Refining a minibinder against guanylate kinase

The target is guanylate kinase from Pseudomonadota: MAAGQDVILEIDWQGAQQVRDQMPEAVSIFILPPSRDELERRLASRGTDEHAVIARRMRDAVSEMTHYHEYDYLVVNDDFTTALQELQSLVISRRLSRPVMSERHAPLLAALLSQAPAVE

The starting design is a 90-residue minibinder: MKYKWKPPEVVEKNIRKRAPEILGDDSDVRAKVYSENKEKGISYVLIIEREGKSKSLSILMIGPFALMLSPETKERFLEALAEILLEYYR

Predicted complex (target, then binder):
């Protein structure tokens, strides 16, 4: 019986394109800040607070965000707990897909269908 | 971009410690975390394997943490997401 394996990649848009090209079943999620002010605040965190560095980080972030339409899902990280719950909802939703649920509950489905009445 | 990574083995150790409690059983769970220094590419790879169970996702791509989360929040987020994935291996 084959082992189940899940892989989580933290990846930028260039890397995501490469993975998607080779593994079209990969699921992609883009995490957005709730505002530009909050983004700048987060980018000015523990590192050097020189204006030129922060400005470069902002330009890189905006450039990255122009690629949002390439991702399967978008999540706004305003509140950490809420964003995590939204990601959990995505995982739950994909686990409810017919292919996944059919495999997971194959014995149940076989039992439910084993004595189906004859069709007219 | 200035970004200080925590060692991958700290995250991996925390996930391994939590996995049996979440799964509630004997599972042969393997969790490995790699920190790859690829420019504009992959920063973390977390691999979770469990024998005898169907996987729900092959690959989950999340980006970009470094632009949207603080380093401390990123580590907690990755660990929490790994726990969510482990919970749904059942």

The binder's second strand pairs with the target strand around I8, and its third runs between that strand and the one carrying target I29. A loop then leads into a helix resting against target F80, L84 and V91. All structures and binding effects here are computed estimates, untested by experiment. Each variant is compared with the reference, the best design so far, and every swap is in the binder.

1. The first variant swaps M to L at position 61 and L to M at position 67. Strand residue M61 lies against target L9, I11, A16 and V19, while loop residue L67 touches target A61. The substitutions reduce predicted affinity. No reliable pose emerges, and neither swap can be blamed individually.

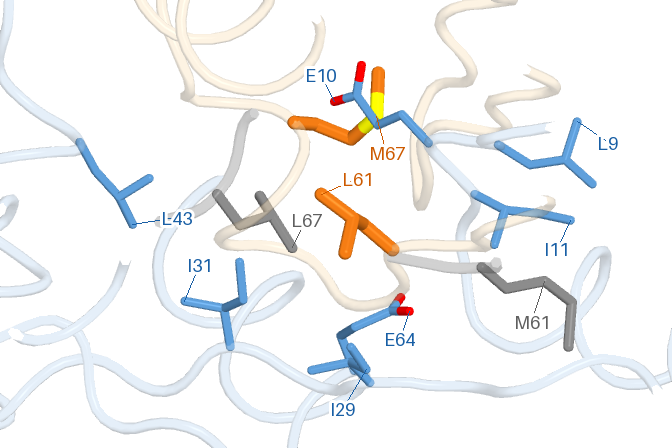
M to L at position 61 and L to M at position 67 are overlaid near target L9, I11 and L43, with old side chains gray, new ones orange and target residues blue. Dashes in these pictures mark polar contacts in a single prediction; the text counts only contacts that most of the models share.

2. Next is I to S at position 62, a strand residue that contacts target I31 and forms backbone hydrogen bonds with target L9 and I11. Predicted affinity worsens, and the pose becomes uncertain. Small, polar serine probably sacrifices both nonpolar packing and isoleucine's preference for strands.

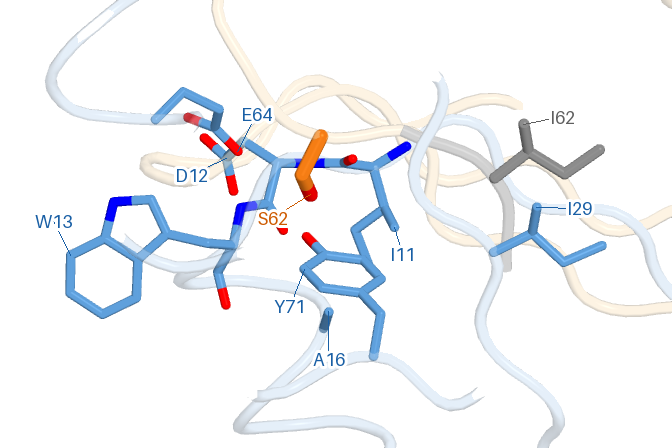
I to S at position 62 is overlaid near target I11 and I29.

3. This variant swaps L to I at position 60, which rests on target V27 and I29. Modelled recognition of the target is intact. I60 loses those contacts but keeps the backbone bonds to target V7 and L9, suggesting that strand pairing matters more here.

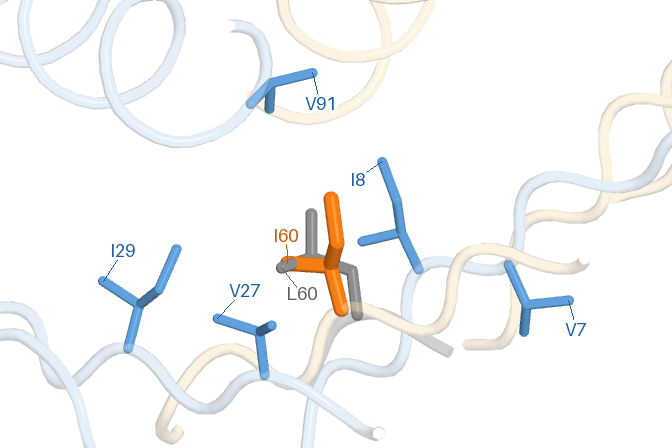
L to I at position 60 appears beside target V7, V27 and I29.

4. Three swaps come together: V to I at position 45, L to F at position 85 and E to R at position 87. Strand residue V45 touches target L9; on the helix, L85 meets target I8 and E87 grazes target Q88. Predicted engagement remains steady. I45 keeps its partner, F85 also reaches target D6 and V91, and R87 finds no lasting contact. Losses along the third strand may offset the additions.

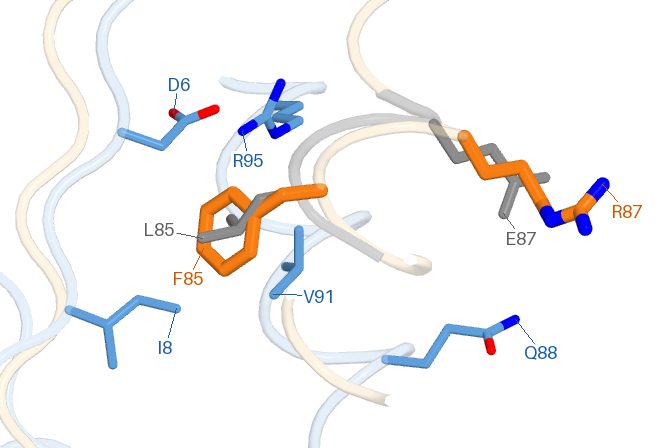
L to F at position 85 and E to R at position 87 appear near target I8, Q88 and V91.

5. The swaps are I to M at position 42, Y to I at position 88 and R to K at position 90. The old residues respectively touch target I11, hydrogen-bond to target Q88 and brush target R104. Compared with the reference, predicted affinity is essentially unchanged. M42 and K90 make little or no contact, while I88 trades the Q88 bond for packing against target V91, perhaps an even exchange.

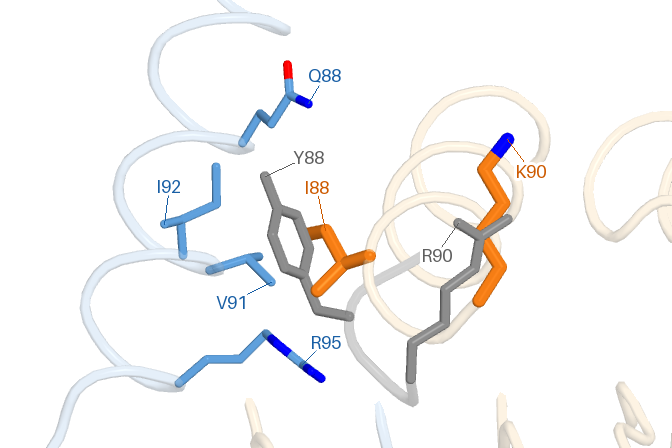
Y to I at position 88 and R to K at position 90 appear with target Q88, V91 and R95.

6. This variant swaps K to E at position 55, I to L at position 59 and M to L at position 61. Loop residue K55 skims target Q5, while I59 and M61 share target L9. The substitutions are predicted to be neutral. L59 adds target V7 and V19, and L61 exchanges target I11 for A26. E55 sits near the like-charged target E103, possibly cancelling any packing benefit.

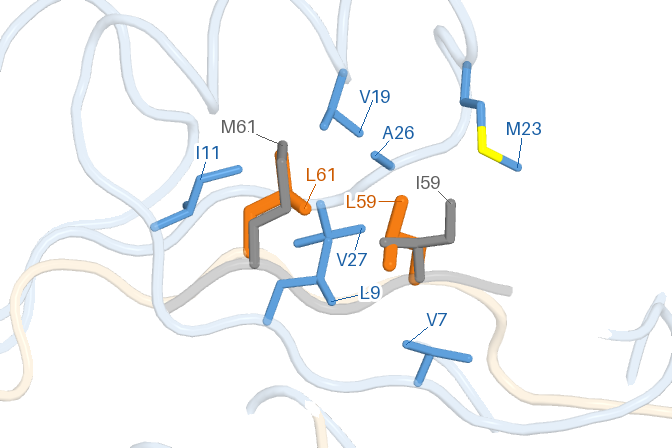
I to L at position 59 and M to L at position 61 face target L9, V19 and A26.

7. Next is W to Y at position 5, which only grazes target E10. Computed affinity is maintained. Y5 makes no persistent contact, so this position seems peripheral.

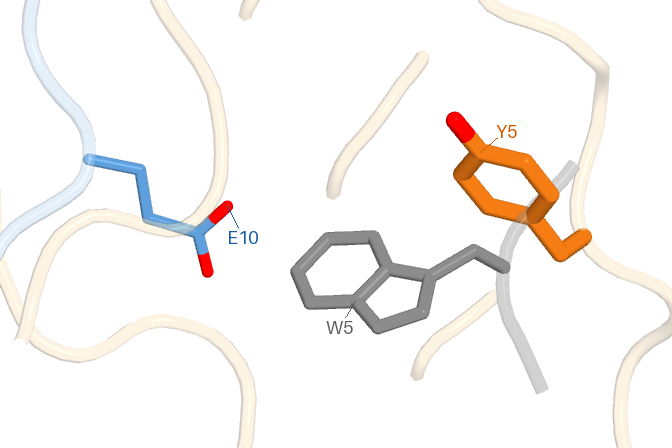
W to Y at position 5 is shown with target E10.

8. The strands receive L to I at position 46, S to I at position 58 and M to L at position 61. L46 lies on target I8, S58 pairs with target V7 through its backbone, and M61 occupies the patch around target V19. Modelled recognition is better, and all three swaps enter the reference. I46 keeps its contacts, I58 adds target R94, and L61 again reaches target A26. Binder K40 gains a salt bridge to target E64. Strand-favoring isoleucines may help, but no swap is isolated.

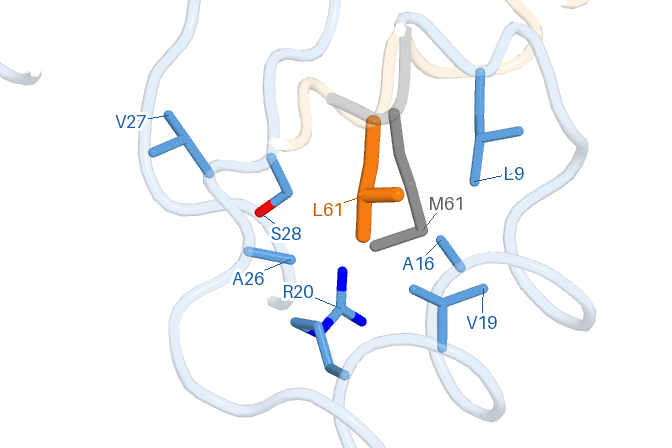
M to L at position 61 appears among target L9, A16, V19 and A26.

9. This variant swaps G to L at position 63, where the third strand's backbone bonds to target I29. Predicted engagement fades. L63 touches target E10 and I31, but that bond and the K40 salt bridge disappear. A side chain here probably disturbs the strand's close fit.

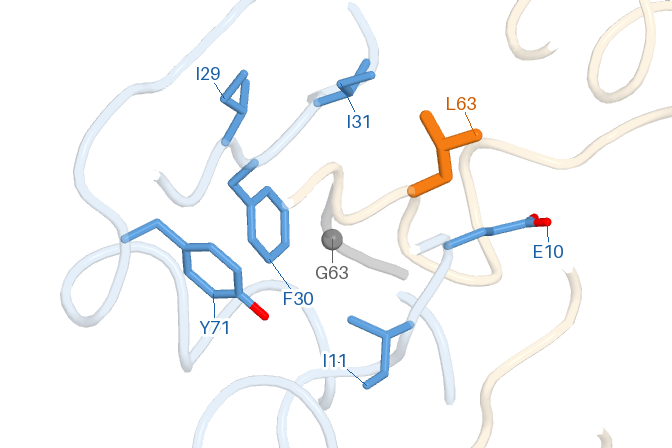
G to L at position 63 appears beside target E10, I29 and I31.

10. Next is L to Q at position 61, which nestles among target L9, A16, V19 and A26. Against the reference, the binder shows a large predicted loss of affinity and no dependable pose. A polar amide likely suits this nonpolar patch poorly.

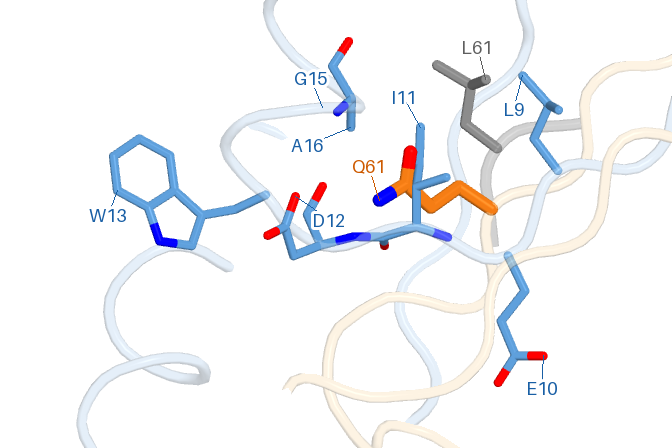
L to Q at position 61 is overlaid near target L9, I11 and A16.

11. The swaps are K to A at position 55, G to S at position 63 and F to Y at position 77. K55 contacts target E103, G63 bonds to target I29, and helix residue F77 sits among target I31, F80, L84 and L87. The substitutions reduce predicted affinity, leaving the pose unresolved. Crowding at 63 or a buried hydroxyl at 77 could contribute.

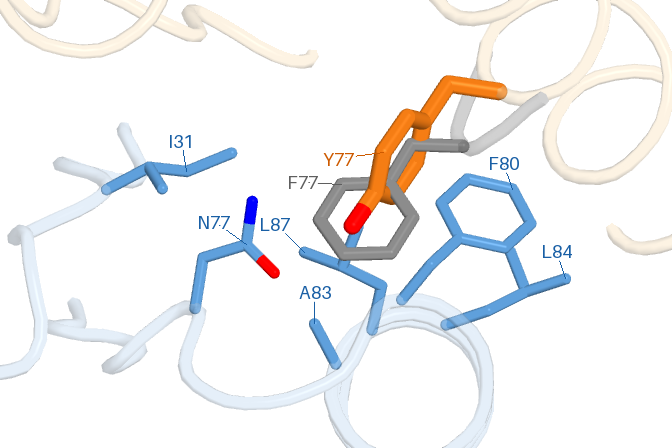
F to Y at position 77 appears among target I31, F80 and L87.

12. This variant pairs L to I at position 60 with L to M at position 67. In the reference, L60 touches target I8 and V27, and L67 touches target E10. Predicted affinity holds level. I60 retains target I8 and its backbone bond to L9, while M67 only skims target L39 and L43. Both similar-sized replacements seem tolerated.

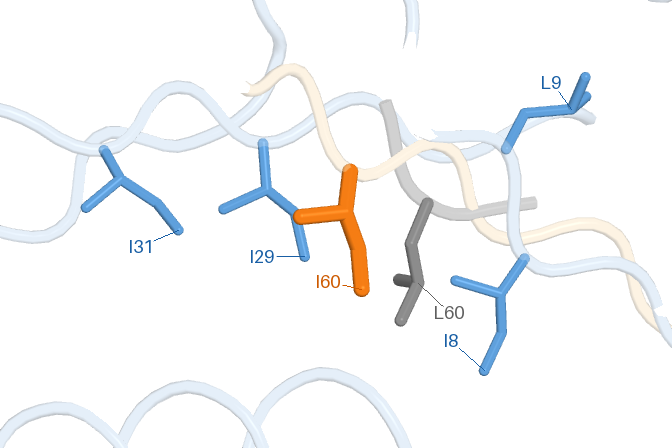
L to I at position 60 is overlaid near target I8, L9 and I29.

13. The swaps are I to V at position 47, L to D at position 67 and L to Y at position 85. I47 contacts target Q5 and V7, L67 target E10, and L85 target D6 and I8. Modelled recognition is far poorer, without a trustworthy pose. D67 may repel target E10, although the other swaps could also matter.

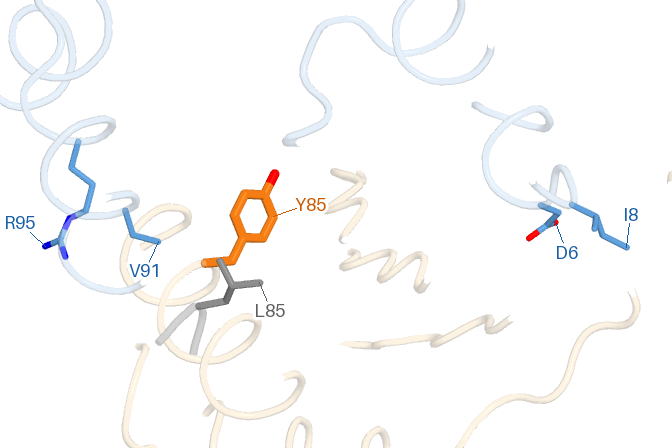
L to Y at position 85 appears near target D6, I8 and V91.

14. Next come I to R at position 48, whose backbone pairs with target D6, and A to R at position 66, a loop residue against target E10. Predicted engagement fades sharply, and no convincing pose remains. Despite the acidic neighbors, one or both long, charged side chains may fit badly.

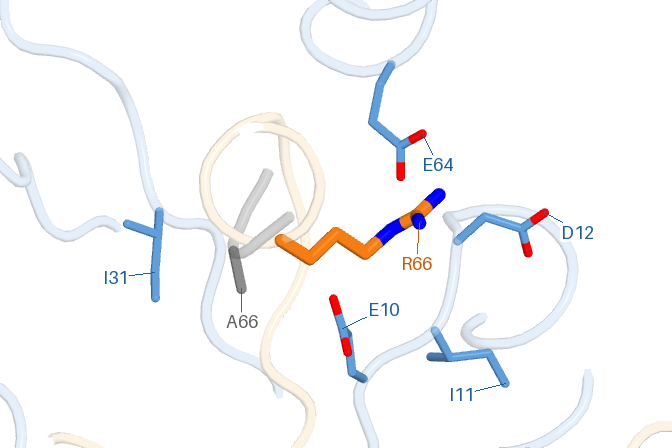
A to R at position 66 appears near target E10, D12 and E64.

15. This variant swaps L to F at position 60, F to N at position 77 and Y to W at position 88. L60 rests on target I8 and V27, F77 in the cluster around target F80, and Y88 on target R95 and R104. Relative to the reference, predicted affinity drops steeply, with no reliable placement. N77 plausibly strips away nonpolar packing, while the larger rings may crowd their sites.

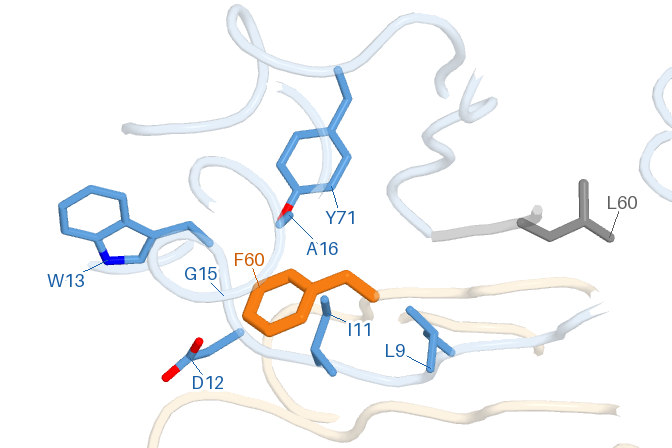
L to F at position 60 is overlaid near target L9, I11 and W13.

16. The loop receives P to M at position 64 and F to Y at position 65. P64 touches target D12, F30 and E64, and F65 touches target I31 and L32. The substitutions enhance predicted affinity, and both join the reference. M64 now lies against target E10 and I31, while Y65 meets target E64. Removing proline may let the loop resettle, though the two effects cannot be separated.

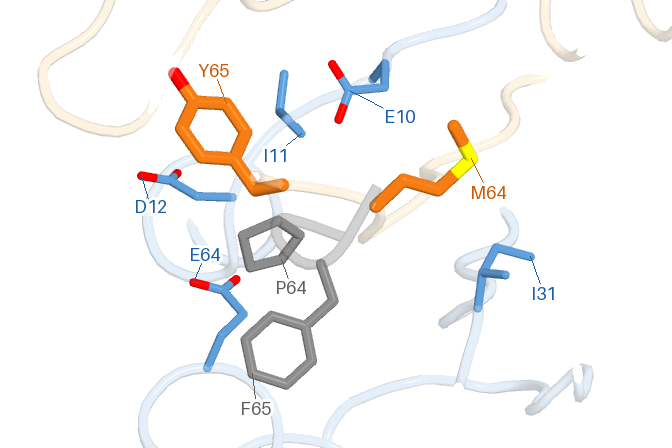
P to M at position 64 and F to Y at position 65 are overlaid near target E10, I31 and E64.

17. This variant swaps Y to R at position 65, the loop residue against target E64. Predicted affinity improves greatly, making this the reference. R65 forms a salt bridge with target E10 and contacts target I11, D12 and E64. A positive charge among three acidic residues likely explains the gain, even though the K40 salt bridge is lost.

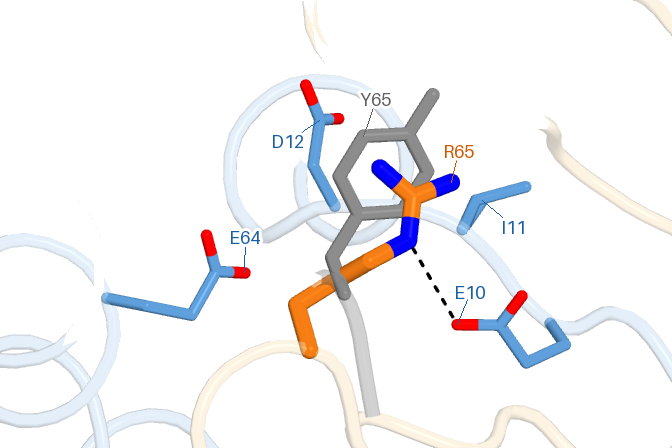
Y to R at position 65 appears among target E10, D12 and E64.

The best design overall is variant 17: MKYKWKPPEVVEKNIRKRAPEILGDDSDVRAKVYSENKEKGISYVIIIEREGKSKSLIILLIGMRALMLSPETKERFLEALAEILLEYYR

It carries I46, I58, L61, M64 and R65, and its predicted binding is far better than the start's, with a confidently modelled interface.

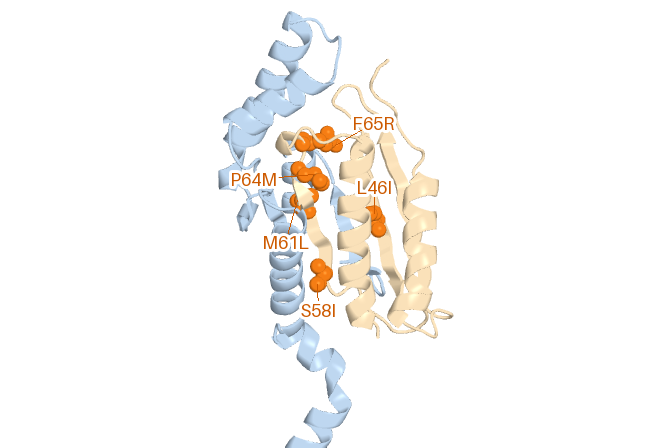
The final complex shows the target in pale blue and the binder in pale orange, with side chains changed from the start as orange spheres.

For this target, the predictions favor a binder that pairs backbone to backbone through positions 44 to 48 and 58 to 63. They favor aliphatic side chains along these strands, especially isoleucine at 62 and leucine or methionine at 61, with glycine at 63. The loop does best with methionine at 64 and arginine at 65, facing target E10, D12 and E64. On the helix, F77 and nonpolar residues at 81, 84 and 85 cover the target's hydrophobic surface.

The predictions discourage polar residues at 61 or 62 and added bulk at 63. Evidence from combined swaps also cautions against a ring at 60, polar groups at 77, aspartate at 67 and arginine at 48 or 66, so nearby acidic residues alone do not make a position suit a positive charge.